The target is the ribonuclease VapC from a Trueperaceae bacterium.

Target sequence: MNAVVDTNVLIDYLQGRDEAARELERYRVVEVSAVSAAELWAGATTEKRENVVESLLATCVVVPVDDVVAREAGWLRRTRRVRLPDAIVWATARVRGYLLVTRDEGFPADAPEVRHPYRLEP

Starting minibinder sequence: NEEVEEEIRRLVRRYRKAMRNLLDMVREEEKEEGGGKSKDKDDDDDDLFGKDPSADELLRLMRFIRRQFLKIVQSIRDQ

Co-folded model of the target and the binder:
Amino acid sequence: MNAVVDTNVLIDYLQGRDEAARELERYRVVEVSAVSAAELWAGATTEKRENVVESLLATCVVVPVDDVVAREAGWLRRTRRVRLPDAIVWATARVRGYLLVTRDEGFPADAPEVRHPYRLEP
Amino acid sequence: NEEVEEEIRRLVRRYRKAMRNLLDMVREEEKEEGGGKSKDKDDDDDDLFGKDPSADELLRLMRFIRRQFLKIVQSIRDQ
Repeated sequence: MNAVVDTNVLIDYLQGRDEAARELERYRVVEVSAVSAAELWAGATTEKRENVVESLLATCVVVPVDDVVAREAGWLRRTRRVRLPDAIVWATARVRGYLLVTRDEGFPADAPEVRHPYRLEP
Repeated sequence: NEEVEEEIRRLVRRYRKAMRNLLDMVREEEKEEGGGKSKDKDDDDDDLFGKDPSADELLRLMRFIRRQFLKIVQSIRDQ
């Protein structure tokens, strides 16, 4: 199936972590919130890293923050007390009907669409 | 139809550009390994990723991109 993959897992992948590579292979098409795409671009401060980010995103579906996603994000932020960037990423997955794949444990425990695929050692 | 074909053409262009860029980066990285020291970096940027990508990381990304490309093309044709 498809999944919305959060920034931290995408970064793990670009840093060569086997855990992230195995996780991304589970999905047919990887979708990415526009917020996560923006975070990747913001973190790519060299030309080499910009090229890597551009190359990764070239074959991901980048989901915009349209009215439907924005309304859902506002509701999640208000009712589940998550930060707005997290609410947008979560809303994107909910609107698309897909899992949200993230290492961030700040999401409520009763969110069945949120998948925590692995943990990294401190 | 024409919209599907145009969508595929745009995806092909993005894919080919990405692969060319990554291949060029692999070539450059392999030269640096053979040549020894990397160039001096006077300004340490706050790069979210840290160090420059290795040739192995670039090759892994190329394999992922190829797989995603094939899956998205199939998805477009299956609609």

All structures and binding effects here come from computation, not measurement.

## Design 1: F49→L

The binder's loop residue F49 nestles among target L14, L40, G43, A44, R49 and V53. Adding F49→L to the binder should make binding weaker, so the starting design remains the baseline. Leucine reaches target I11 but loses L40, A44 and V53, suggesting that it fills this pocket less completely.

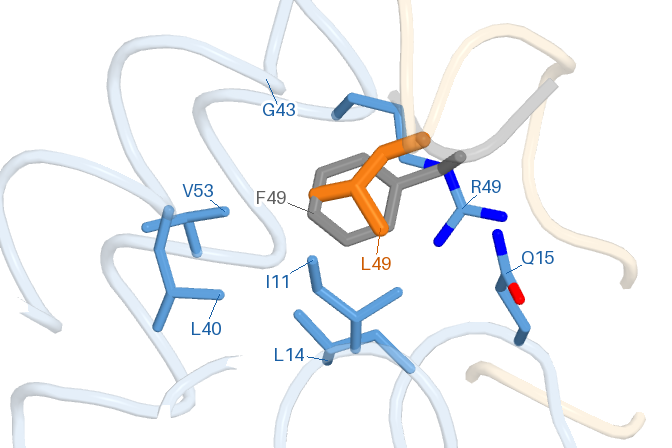
F49→L near target L14, L40 and V53, with the old side chain gray, the new one orange and target residues blue. In every panel, a dashed line is a polar contact in that particular model; the text goes by what most predictions agree on, which may be fewer bonds.

## Design 2: E32→K + P53→V + D78→N

In the binder, E32 on helix 1 forms a salt bridge with target K48, loop residue P53 grazes target R49 and V52, and D78 on helix 2 has no lasting contact. Once these edits are made, the binder is predicted to grip far more loosely than the baseline, and they are dropped. The binder cannot be placed reliably. Charge repulsion or a floppier loop could contribute, but neither is isolated.

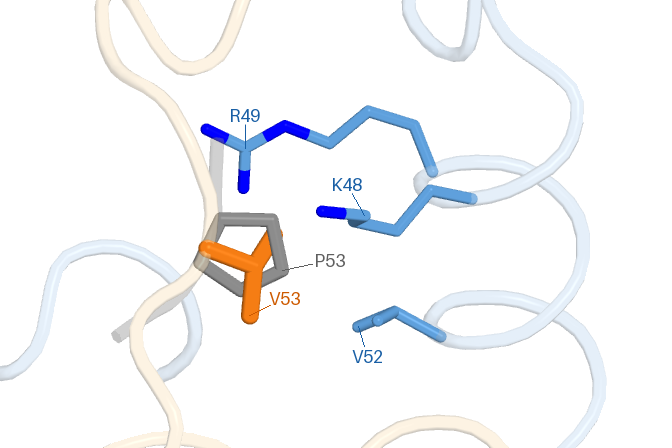
P53→V near target K48, R49 and V52.

## Design 3: S75→W

S75, late in binder helix 2, only brushes target R28. Carrying S75→W, the binder is expected to bind about as well as the baseline, which stays. Tryptophan lies against target R28 and V29, but binder F64 and Q68 lose contact with target V30, perhaps cancelling the gain.

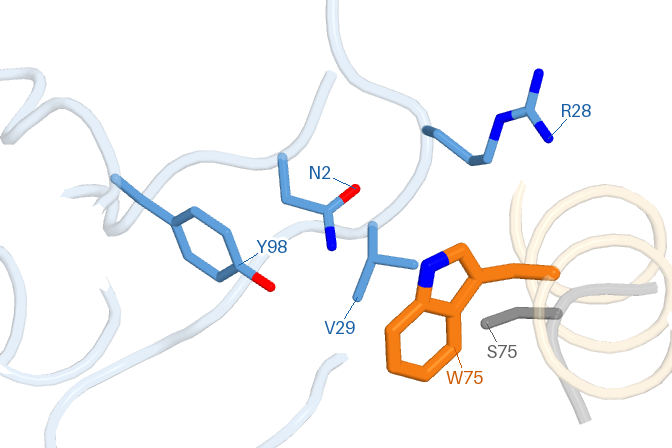
S75→W near target R28 and V29.

## Design 4: I65→V

I65, in binder helix 2, rests against target S55 and T59. The modelled interaction between the target and the I65→V variant benefits, making this the baseline. The backbone of V65 hydrogen-bonds to target T59, and binder F64 reaches target C60. The smaller side chain may let the helix settle more snugly.

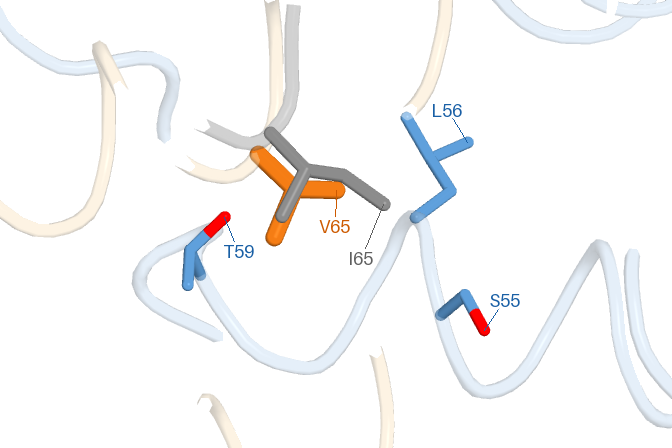
I65→V near target S55, L56 and T59.

## Design 5: D52→T

Consider D52→T, which replaces a binder loop aspartate that forms a salt bridge with target K48. Relative to the baseline, predicted affinity is lowered, so D52 stays. Threonine only skims target K48 and R49, and these basic residues probably prefer a negative partner.

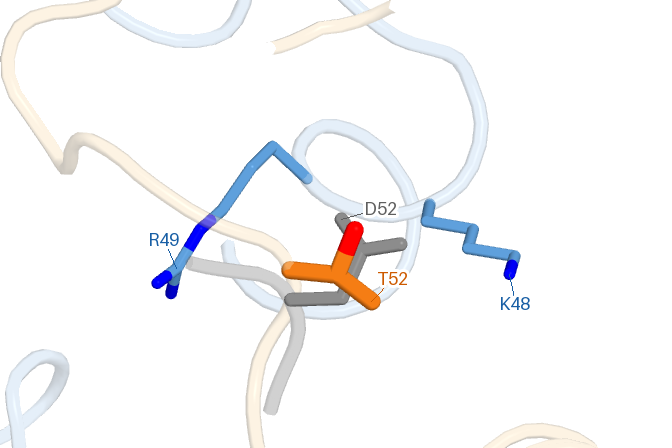
D52→T near target K48 and R49.

## Design 6: L11→Q + Y15→I + D47→N

On binder helix 1, L11 grazes target A58 and T59, and Y15 leans on T59. The binder loop's D47 brushes target T45 and T46. With these edits together, predicted binding worsens, and none is kept. Binder Q11 and I15 both engage target A58, but binder R14 loses its hydrogen bond there, and a salt bridge to target E54 passes from binder K17 to R14. The exchange may be unfavorable, though no single edit can be blamed.

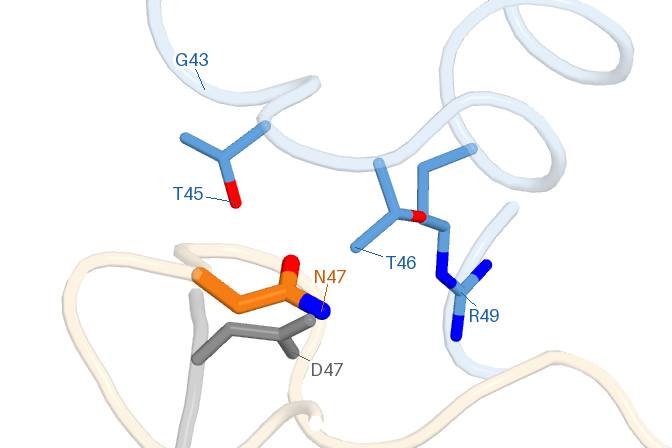
D47→N near target T45, T46 and R49.

## Design 7: E29→I + E57→A + Q68→E

E29 on binder helix 1 lightly touches target K48. On helix 2, E57 meets target G16, while Q68 covers target V29, V30 and T59 and hydrogen-bonds to the T59 backbone. Adding these edits should make binding far weaker, so the baseline stands. The new residues make faint contact at most. Glutamate cannot donate glutamine's side-chain hydrogen bond, a plausible contributor that is not tested alone.

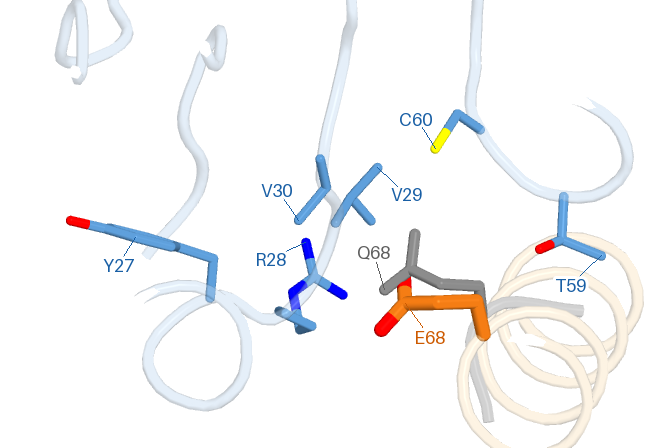
Q68→E near target V29, V30 and T59.

## Design 8: F49→L + L61→M + R67→Y

Binder F49 fills the pocket around target L14. On helix 2, L61 presses against target Y13 and L56, and R67 forms a salt bridge with target E25. Once these edits are made, the binder is expected to grip far more loosely than the baseline, and they are discarded. No dependable bound arrangement emerges, so contacts cannot explain the loss.

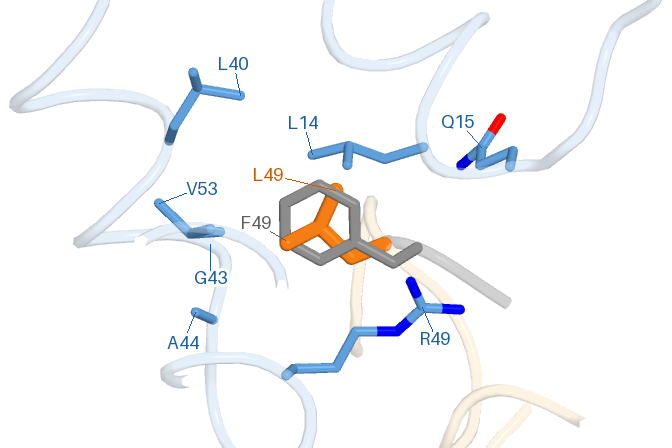
F49→L near target L14, L40 and A44.

## Design 9: S75→D

Binder S75 still makes only glancing contact with target R28. Carrying S75→D, the design is predicted to be a stronger binder than the baseline, and replaces it. Aspartate forms a salt bridge with target R28. Since tryptophan brings no net gain here, complementary charge seems more useful than bulk.

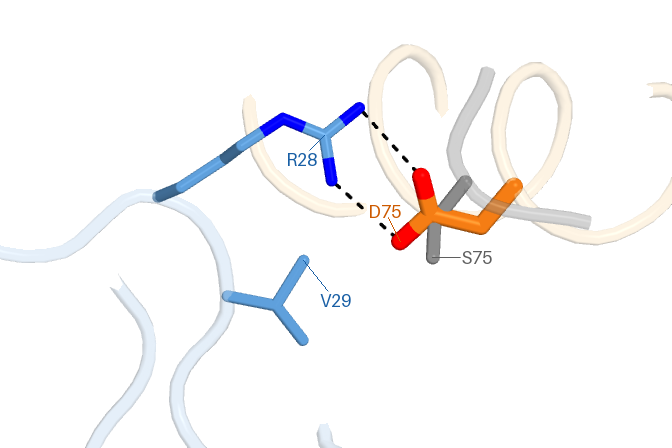
S75→D near target R28 and V29.

## Design 10: Q68→N

Binder Q68 lies across target V29, V30 and T59, hydrogen-bonding to the backbones of V30 and T59. The computed interaction between the target and the Q68→N variant suffers greatly, so glutamine stays. Asparagine still touches target T59 but loses the hydrogen bonds. It offers the same amide on a shorter stalk, so reach probably matters.

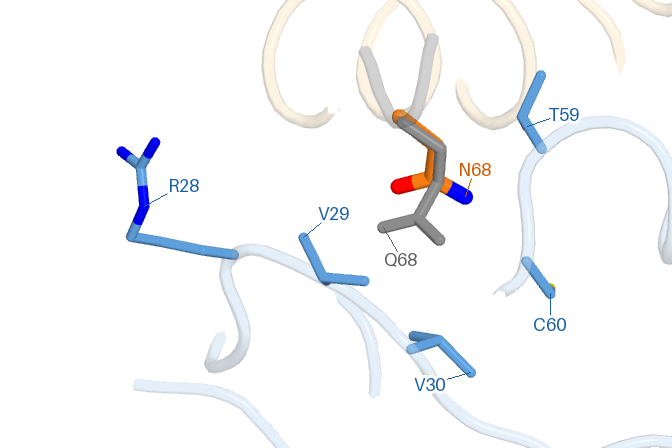
Q68→N near target V29, V30 and T59.

## Design 11: F64→Y

Consider F64→Y, where a ring on binder helix 2 sits among target Y13, L24, V30, L56 and C60. Relative to the baseline, predicted affinity is sharply lowered, and the edit is dropped. The binder's placement becomes uncertain. This largely nonpolar pocket may offer the added hydroxyl neither room nor a partner.

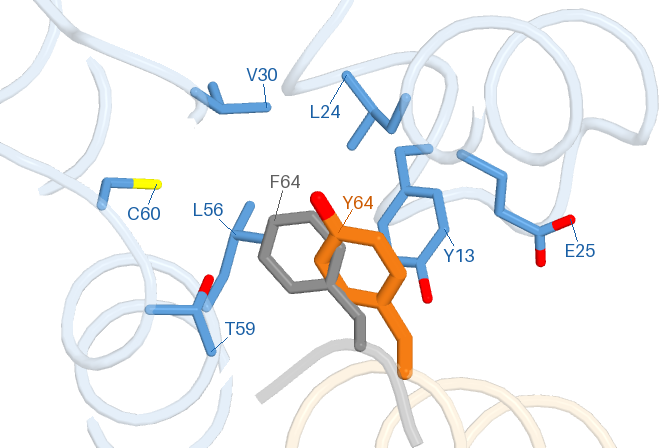
F64→Y near target Y13, L24, V30 and L56.

## Design 12: F49→L + K51→R + R67→K

Binder F49 occupies its pocket, the backbone of loop residue K51 hydrogen-bonds to target R49, and binder R67 bonds to the backbone of target Y27. With these edits, predicted binding holds, leaving the baseline unchanged. Binder L49 and R51 both hydrogen-bond to target Q15, and binder K67 to the backbone of target E25. New loop contacts, including binder D47 with target T45, may offset leucine's smaller size.

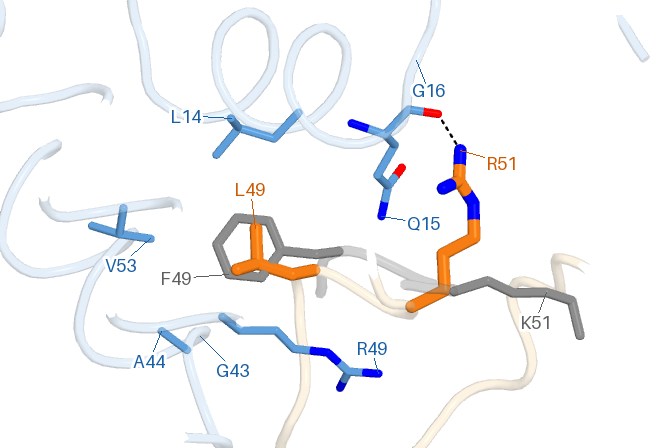
F49→L + K51→R near target L14, Q15 and R49.

## Design 13: L61→S

L61, on binder helix 2, sits against target Y13 and L56. Adding L61→S should make binding far weaker, so leucine stays. Serine makes no persistent target contact, and is probably too small and polar to cover this hydrophobic patch.

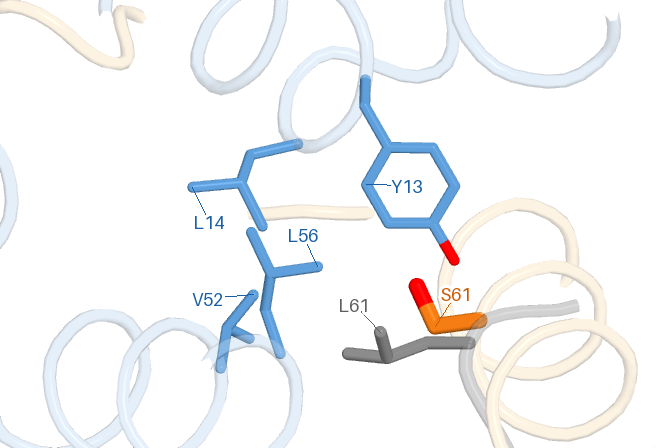
L61→S near target Y13 and L56.

## Design 14: F49→L + K71→N + I72→R

Binder F49 sits in its pocket. On helix 2, K71 lies against the similarly charged target R28, and I72 touches target V29, T59 and V61. Once these edits are made, the binder is predicted to grip more tightly, and this becomes the baseline.

Binder N71 hydrogen-bonds to the backbone of target R28, and binder R72 to that of target C60 while still touching V29 and V61. Binder L49 again bonds through its backbone to target Q15. Less repulsion and new hydrogen bonds may explain the gain, but credit belongs to the combination: F49→L alone is unfavorable in the starting design.

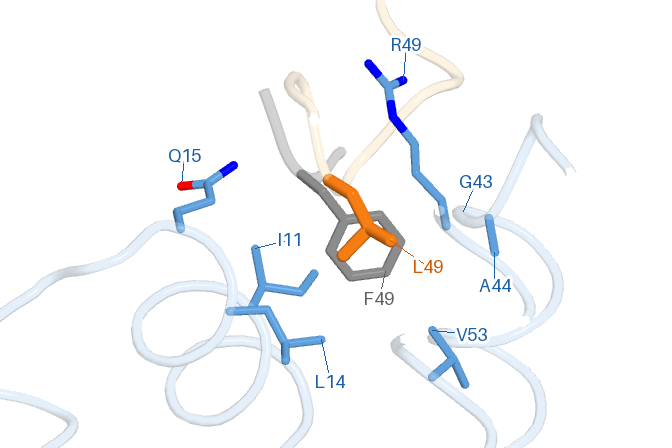
F49→L near target L14, Q15, A44 and R49.

## Design 15: D40→V + K51→R + R67→K

In the binder loop, D40 has no stable contact and K51 rests on target Q15. Binder R67 hydrogen-bonds to the backbones of target E25 and Y27. Carrying these edits, the binder is expected to bind much like the baseline, which stays. Binder V40 remains unengaged, R51 bonds to the target Q15 backbone, and K67 keeps arginine's partners. Conserving both positive charges may explain why little changes.

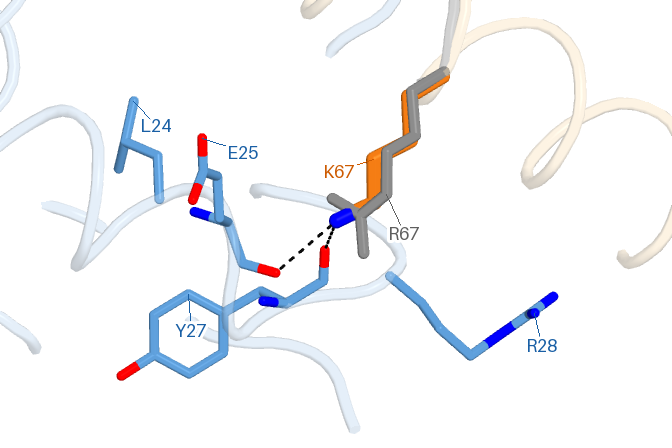
R67→K near target E25 and Y27.

## Design 16: F69→Y

F69, on binder helix 2, leans against target T59. The modelled interaction between the target and the F69→Y variant is essentially unaffected, and the edit is not kept. Tyrosine makes the same contact, suggesting that a hydroxyl has more freedom here than at binder position 64.

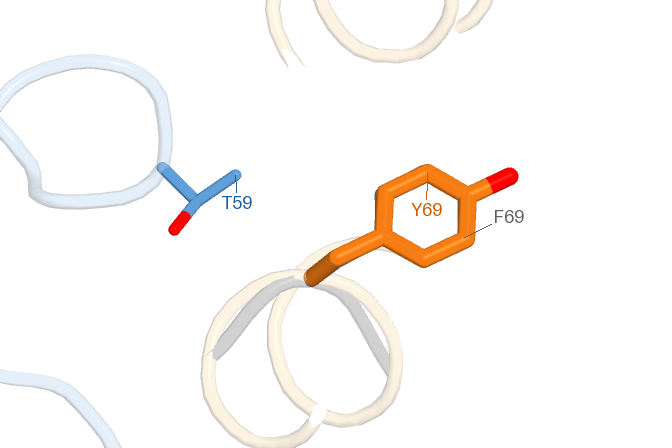
F69→Y near target T59.

## What the target wants

The best binder is design 14, which carries F49→L + I65→V + K71→N + I72→R + S75→D and is predicted to bind far better than the start.

Final sequence: NEEVEEEIRRLVRRYRKAMRNLLDMVREEEKEEGGGKSKDKDDDDDDLLGKDPSADELLRLMRFVRRQFLNRVQDIRDQ

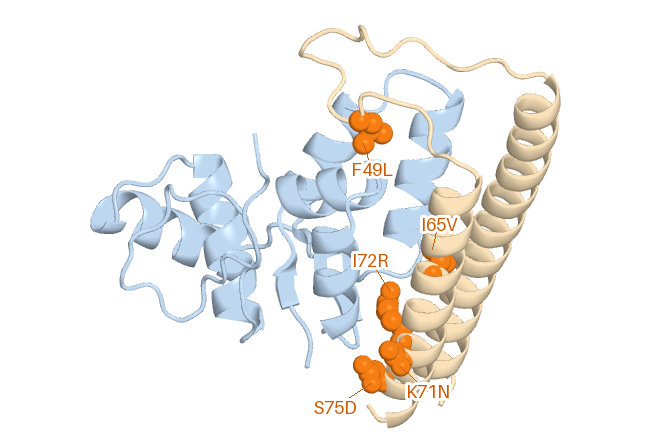
The final complex, with the target pale blue, the binder pale orange and side chains that differ from the start as orange spheres.

The predictions favor an interface anchored by binder helix 2: hydrophobic L61 and F64 against the patch around target Y13 and L56, compact valine at 65, and glutamine at 68 to reach the target backbone. Farther along, they favor aspartate at 75 opposite target R28 and, as part of a combination, neutral N71 and long R72 for backbone hydrogen bonds.

Helix 1 and the loop add support, with acidic binder E32 and D52 facing the basic patch at target K48 and R49. Binder position 49 suits a hydrophobic side chain, though leucine keeps pace only alongside certain other edits.

The predictions argue against a hydroxyl on the ring at binder position 64, a small polar residue at 61, a shorter amide at 68 and loss of the negative charge at 52.